Side-chain chemistry of a minibinder against a chalcone isomerase family protein

A surface that mixes exposed aromatic rings with arginines asks two things of a binder: to cover nonpolar groups, and to accommodate charges that are costly to remove from water. This site on a chalcone isomerase family protein from Pseudomonadota posed that problem for an 85-residue helical minibinder. None of the designs was made or assayed, so every structure and outcome here is a computed prediction.

Target sequence: MAGIAVAGHTRFAGKQLQLNGTGVRRLYGFRVYVASLYLAEPARAASQILERDLPRRLQLVLLRDTTTEQNLDALKEGLIDNNSAAELDAIKPEVTRFMGLIQQVHEVPSGTEIQLDYLPGKGTYTRIGNRDLGLVPGERFNRALLKIWLGDNPIQLTLKRSLLGLESPTL

Starting binder sequence: DLEAALKGPEFKKFLKAMLELTEEFGSGPIVEEELAKMKELNDKLLEYFERNGINLSEYERSDAIFKIWDIVKDNPSAVERFLNQ

This is the structural model for those sequences.
């Protein structure tokens, strides 16, 4: 996928996860990252992921350098576009904690691997490159976070479909 | 017809502009000016598809445009040869 090797399986917290789908985040002609979604059970609809409390990994591998400011701005926009104000207010401490973790990293160069791992009963573990950034607790935060890619107003509709293993339309 | 639209002289102008932009921009963080140039070209290409009666959903048009960008970025020499026909 865009010159990035994508594993068919991965392990997290002693659990084997299967590749459900992979795609490229694009901004017009720019390729930004390869995203790969790993699930305990296959899913072709966002509700099968967002409404089920199962372990999951979203892996991003950057295809170009990004700044922390760009990453935080994209994160804020995606959260706002896919969650009501009431939903975001209810998880404000978790969102603040997550933003703070991301701010510990000044720049994210091309080739950096990012892992967003969800473990039921715990929350979201974040790794950027070789740095374990820590845990943001709760299912509600992870669901809100994943809506950036899988929600009703996803960051990129073609990427959402790719992560869900759906066939691309014919050109 | 899509095939005819992809071979037309106006489409070849889009391919040329896409190739030039991919050569102009580096691999660093995207700056606002670069994003604006890419957006403008993308919007004009979408308008071109609409004018040519290509009946694709908004999603399908976006996917088609991304595939064209991939062809240009991954096959610059082949695109140049096509442009010179």
């Amino acid at each position: 996928m865009a010159g990035i090797a994508v594993a068919g399986h991965t392990r997290f917290a002693g659990k084997q996860l299967q590749l459900n789908g992979t795609g490229v985040r694009r901004l017009y002609g720019f390729r930004v990252y390869v995203a790969s979604l790993y699930l305990a059970e296959p899913a072709r609809a966002a509700s099968q992921i967002l409404e089920r409390d199962l372990p999951r990994r979203l892996q991003l591998v950057l295809l170009r350098d990004t700044t922390t400011e760009q990453n935080l701005d994209a994160l804020k926009e995606g959260l706002i576009d896919n969650n009501s104000a009431a939903e975001l207010d209810a998880i404000k401490p978790e969102v603040t904690r997550f933003m703070g973790l991301i701010q510990q990293v000044h720049e994210v160069p091309s080739g950096t691997e990012i892992q967003l791992d969800y473990l039921p009963g715990k929350g979201t573990y974040t790794r950027i490159g070789n740095r374990d950034l820590g845990l943001v607790p709760g299912e509600r935060f992870n669901r809100a976070l994943l809506k950036i890619w899988l929600g009703d107003n996803p960051i990129q509709l073609t990427l959402k479909r790719s992560l869900l293993g759906l066939e691309s339309p014919t050109l | 017809d899509l095939e005819a639209a992809l071979k037309g002289p106006e489409f070849k102008k889009f391919l040329k502009a896409m190739l030039e932009l991919t050569e102009e921009f580096g691999s660093g963080p995207i700056v606002e000016e670069e994003l604006a140039k890419m957006k403008e070209l993308n919007d004009k290409l979408l308008e071109y598809f609409e004018r040519n009666g290509i009946n694709l959903s908004e999603y399908e048009r976006s996917d088609a445009i991304f595939k064209i960008w991939d062809i240009v970025k991954d096959n610059p020499s082949a695109v140049e040869r096509f442009l010179n026909q």

In the starting model, binder helix 3 lay against target Y28, G29 and F30, while the preceding loop hydrogen-bonded to target R64, D65 and Q70. Helix 4 faced target R26, R31 and R161 and the tail around P169. Each round altered the baseline, meaning the best design up to that point.

1. P29I with Y59E ranked worse than the starting design. Isoleucine retained proline's contacts with target D65 and T67. Glutamate replaced tyrosine's hydrogen bond to target R161 with a salt bridge, but no longer reached T158 or P169. Either the reduced packing or the loss of proline's rigidity could have been responsible.

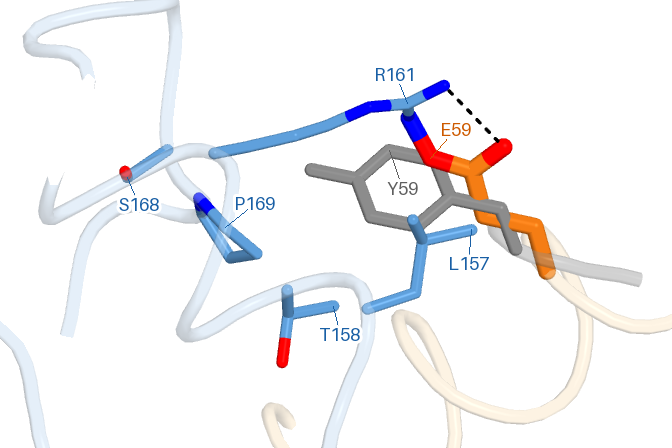
Binder Y59E near target T158, R161 and P169, with the old side chain in gray, the new in orange and target residues in blue. Dashes in these pictures mark polar contacts in a single prediction; only those that persist from model to model count as bonds in the text.

2. I30V and K73H together ranked better and entered the baseline. Valine, like isoleucine, rested on target F30 and R64 and bonded through its backbone to Q70. Histidine preserved lysine's hydrogen bond to the target G29 backbone and its contact with R31. Binder W69 left target Y28, but these largely unchanged contacts did not explain the gain.

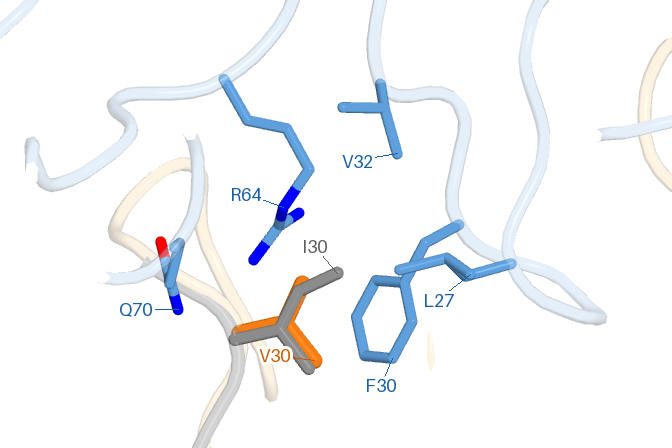
Binder I30V with target F30, R64 and Q70.

3. Combining L2F, F66T and K67R gave a design that ranked far worse. Position 2 lost target L171, and threonine kept its packing on R26 but lost the backbone hydrogen bond there and the contact with T158. Arginine only grazed target S168, where lysine had bonded to the P169 backbone and touched L171. A looser hold on the target's tail may have contributed.

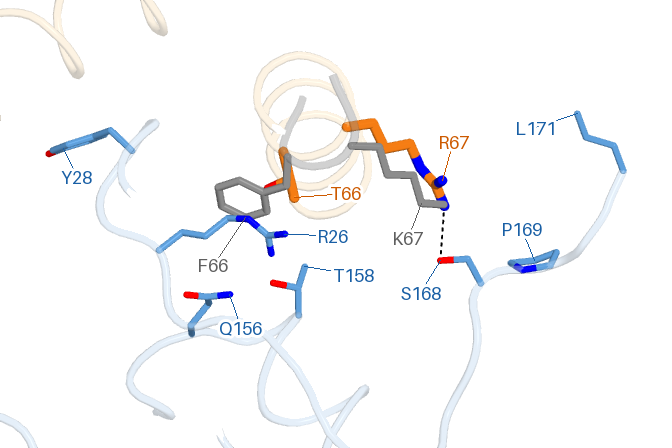
Binder K67R and F66T with target R26, T158, S168, P169 and L171.

4. L35N with F66L also ranked far worse. Asparagine still met target Y28, but presented a polar amide to the ring. Leucine at 66 touched target R26 without phenylalanine's backbone hydrogen bond or T158 contact. Both sites plausibly lost useful packing, which a new salt bridge from binder E34 to target R64 did not offset.

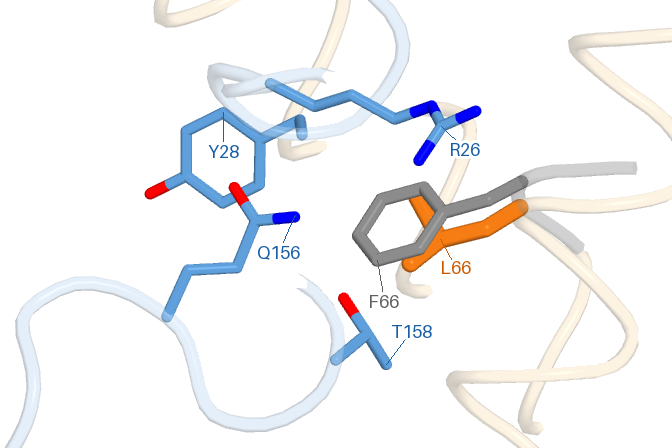
Binder F66L with target R26, Y28, Q156 and T158.

5. With E34A and K67A, the design ranked worse. Alanine at 34 still reached target F30, whereas alanine at 67 gave up both the P169 backbone hydrogen bond and the L171 contact. Binder D63 also parted from target P169. The visible losses thus lay along the tail, although neither substitution was tried alone.

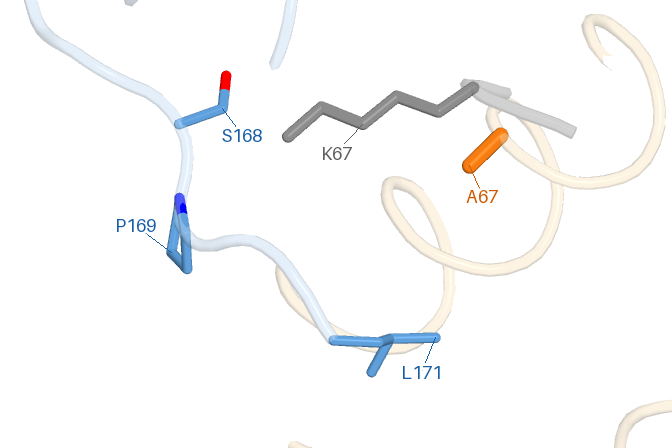
Binder K67A with target S168, P169 and L171.

6. G28D, Y59H and D63E ranked worse as a set. Aspartate kept the backbone hydrogen bond to target R64 but sat near target D65, probably creating repulsion. Histidine still bonded to target R161 while losing L157 and T158, and position 63 moved from P169 to T158. Binder K67 also lost its hydrogen bond to the tail.

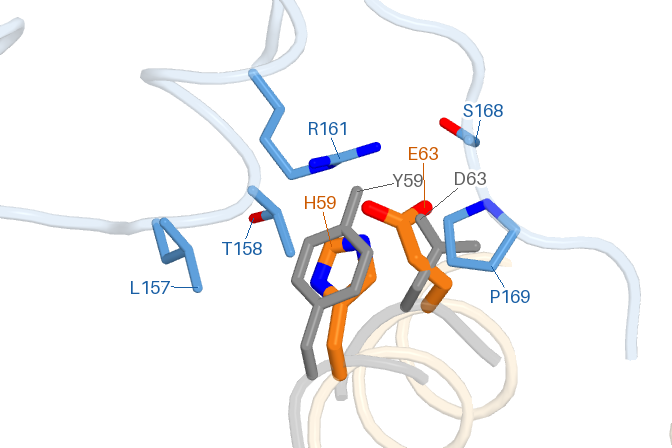
Binder Y59H and D63E with target L157, T158, R161 and P169.

7. The pair D63E and D70F ranked far worse. In the baseline, binder D63 touched target P169, and D70 formed salt bridges with both R26 and R31 of the target. The variant could not be placed reliably, so its contacts were unknown. Removing a carboxylate shared by two arginines was a likely cause.

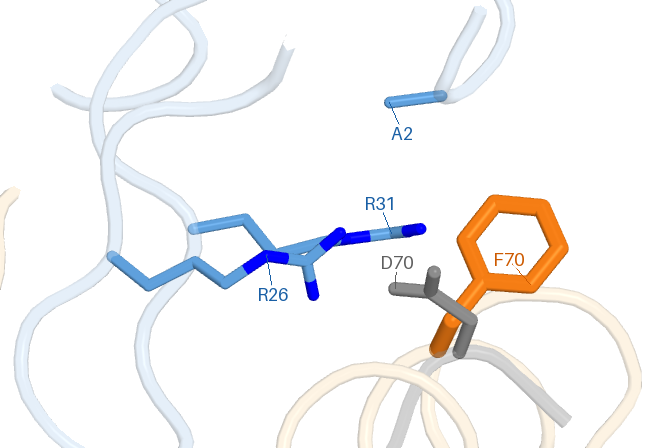
Binder D70F, overlaid on the baseline pose, with target R26 and R31.

8. Introducing K39Y and D74Y left the design ranked far worse. Lysine had lain against target Y28, and aspartate had paired with target R31. No dependable binding geometry emerged for the variant. Tyrosine could not supply the lost negative charge, though added bulk at either position might also have mattered.

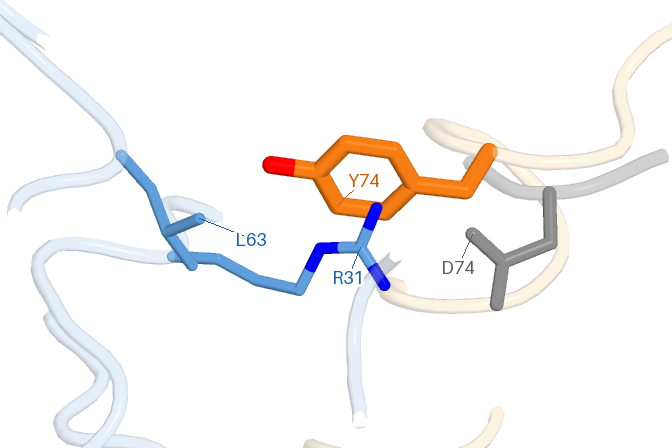
Binder D74Y, superimposed on the baseline pose, with target R31 and L63.

9. A64R with D74R ranked far worse. Neither new arginine made a lasting contact, so the packing on target L171 and the salt bridge to R31 both disappeared. Binder E60, D63 and K67 also let go of target P169. Reversing a charge beside an arginine-rich patch probably disfavored the seating of helix 4.

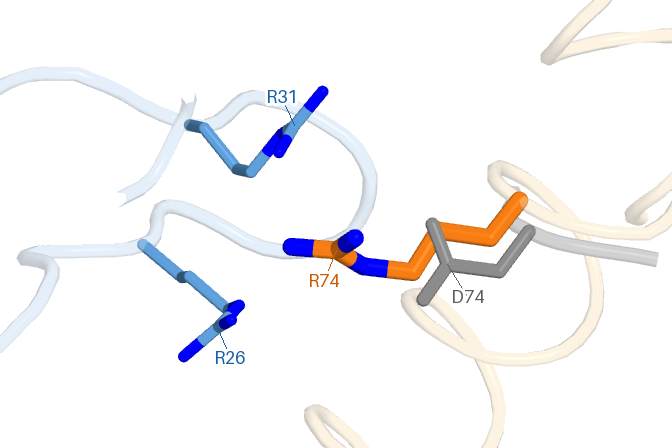
Binder D74R with target R26 and R31, the old binder overlaid on the new pose.

10. The triple substitution E34L, M38R and D74E ranked far worse. Previously, binder E34 had touched target F30, M38 had spanned target Y28, G29 and F30, and D74 had paired with target R31. The new complex was too uncertain to interpret. Forcing a charged group against the aromatic patch was one plausible, unisolated cause.

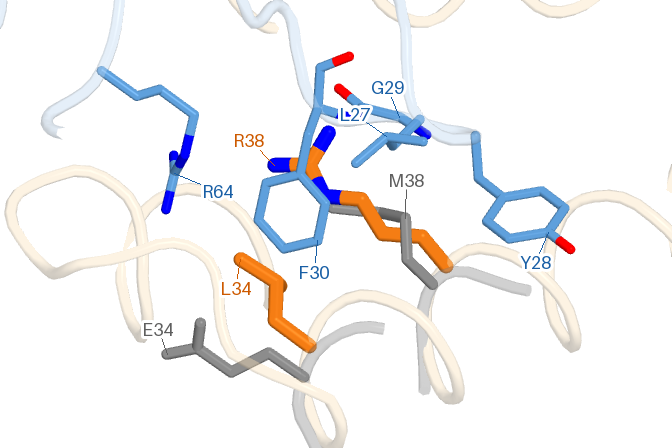
Binder M38R and E34L, overlaid on the baseline pose, with target Y28, G29, F30 and R64.

11. V30I, a reversion, ranked worse when combined with A64G. Isoleucine kept target R64 and Q70 but lost F30, and glycine lost L171. The binder shifted, gaining a salt bridge from D63 to target R25 while breaking the backbone pairing of S27 with target D65. Glycine's poor helix-forming tendency may have played a part.

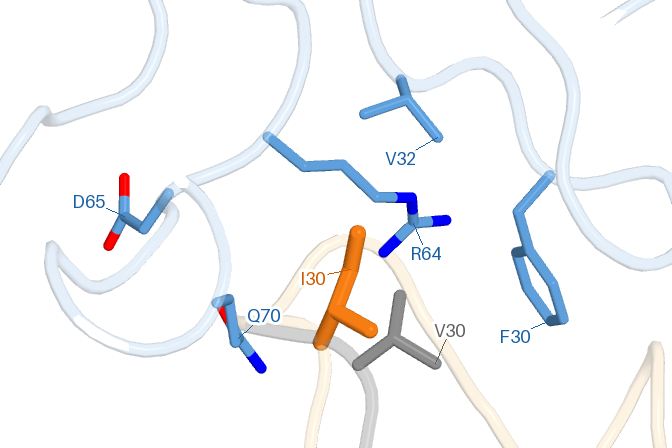
Binder V30I with target F30, R64, D65 and Q70.

12. Y59E, D63E and F66D ranked better, and all were carried forward. Two aromatic side chains gave way to salt bridges, from binder E59 to target R161 and from D66 to target R26. Binder E63 only brushed the surface, and K67 lost its hydrogen bond to target P169. Charge pairing apparently outweighed the lost contacts. Y59E and D63E had each appeared in poorer designs, which pointed to F66D or the combination without isolating either.

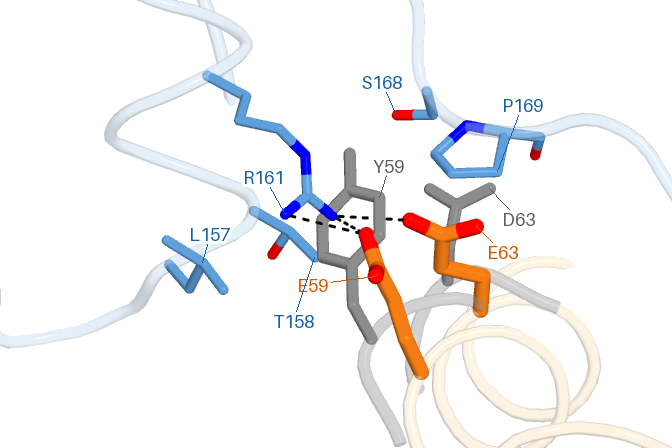
Binder Y59E and D63E with target T158, R161, S168 and P169.

13. Against this new baseline, L35R with D66E ranked worse. Arginine remained on target Y28, while glutamate kept the R26 salt bridge and added a hydrogen bond to target T158. The contacts alone did not account for the decline. As in round 4, replacing leucine with a polar residue beside the ring may have been costly.

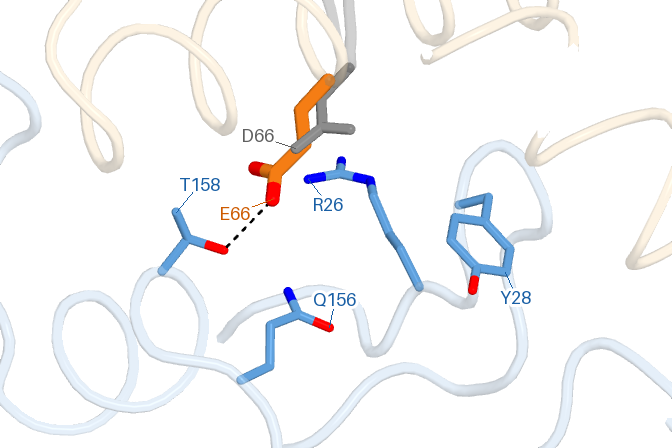
Binder D66E with target R26, Y28, Q156 and T158.

14. F25I and M38I ranked about the same as the baseline and were not retained. Position 25 still met target F30, and position 38 kept Y28 and F30 but lost G29. Binder V30 and E34 came off target F30, while L35 gained target L27 and N42 bonded to the target Y28 backbone. These exchanges may have roughly cancelled.

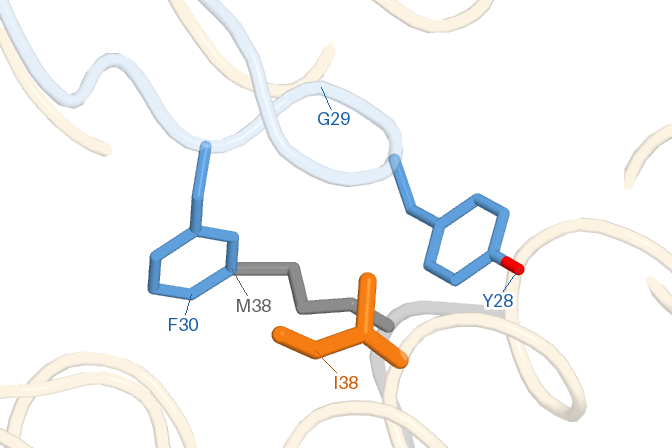
Binder M38I with target Y28, G29 and F30.

15. A design carrying K16S and P29G ranked worse. Position 16 had no stable target contact in either form. Proline had rested on target D65 and T67, whereas glycine merely skimmed R64 and D65, and binder S27 lost its backbone pairing. A more flexible loop was a reasonable explanation.

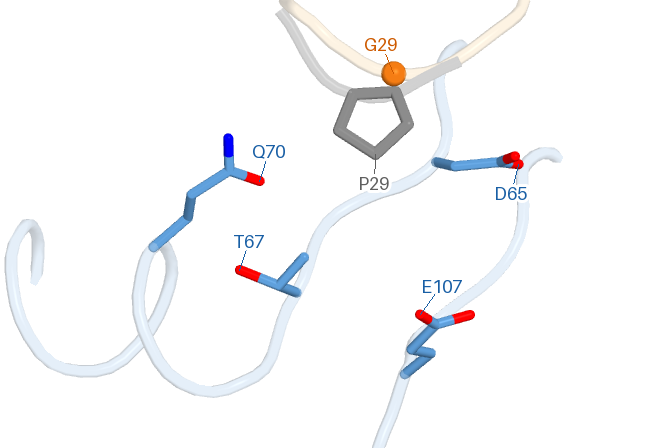
Binder P29G with target D65, T67 and Q70.

16. T22V, M38I and E60Q together ranked worse. Valine gained target F30, and glutamine settled on L171, which glutamate had only grazed. Isoleucine again lost target G29, with much the same rearrangement as in round 14. Since that round was neutral, T22V or E60Q may have carried the cost, although their contacts did not show why.

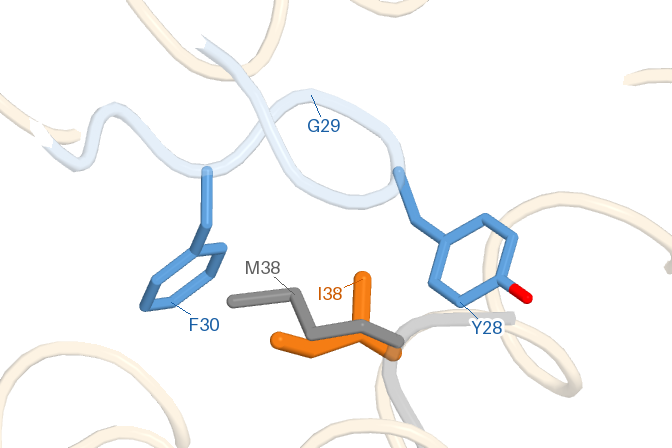
Binder M38I beside target Y28, G29 and F30.

17. T22V with H73M ranked far worse. Here valine, like threonine, made no persistent contact. Methionine lay against target F30 and R31 but could not replace histidine's hydrogen bond to the G29 backbone. Binder S27 and P29 also lost target D65 and T67, respectively. Lysine and histidine had both supplied the G29 bond, suggesting that position 73 benefited from a donor.

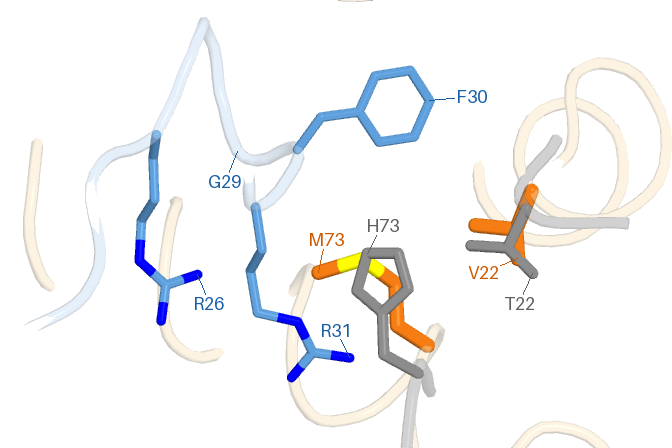
Binder H73M and T22V with target G29, F30 and R31.

The best design was that of round 12, which carried I30V, Y59E, D63E, F66D and K73H. It ranked better than the start, and its interface was predicted with confidence.

Final binder sequence: DLEAALKGPEFKKFLKAMLELTEEFGSGPVVEEELAKMKELNDKLLEYFERNGINLSEEERSEAIDKIWDIVHDNPSAVERFLNQ

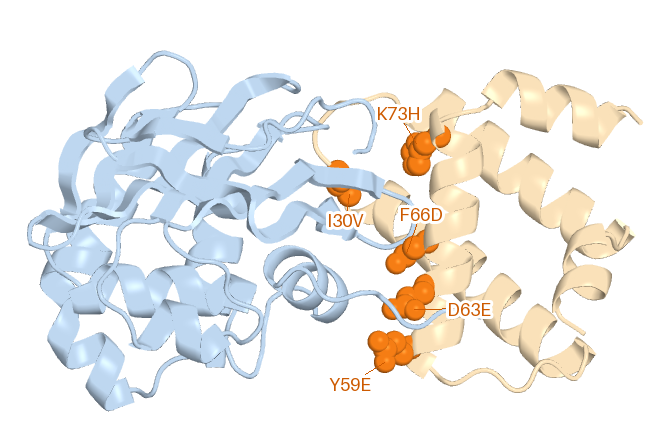
The final complex, with the target in pale blue, the binder in pale orange and side chains that differ from the start as orange spheres.

The predictions favored an acidic face on binder helix 4, matched to the target's arginines: E59 with R161, D66 with R26, D70 with R26 and R31, and D74 with R31. Every design altered at 70 or 74 ranked far worse, although each carried other substitutions. At binder position 66, designs with aspartate fared best, and those with threonine or leucine fared poorly. The same helix preferred a hydrogen-bond donor such as histidine at 73, facing the target G29 backbone, and alanine at 64, against target L171.

Around target Y28 and F30, the models favored nonpolar side chains at binder positions 25, 30, 35 and 38, with isoleucine tolerated jointly at 25 and 38. They also favored keeping binder G28 and P29 in the loop whose backbone bonded to target R64 and D65. Features to avoid, judged from combined substitutions, were polar or charged residues at 35 and 38, aromatic or basic replacements for the aspartates facing target R31, an acid beside target D65, and glycine at binder positions 29 or 64. Additional contacts did not by themselves improve predicted binding.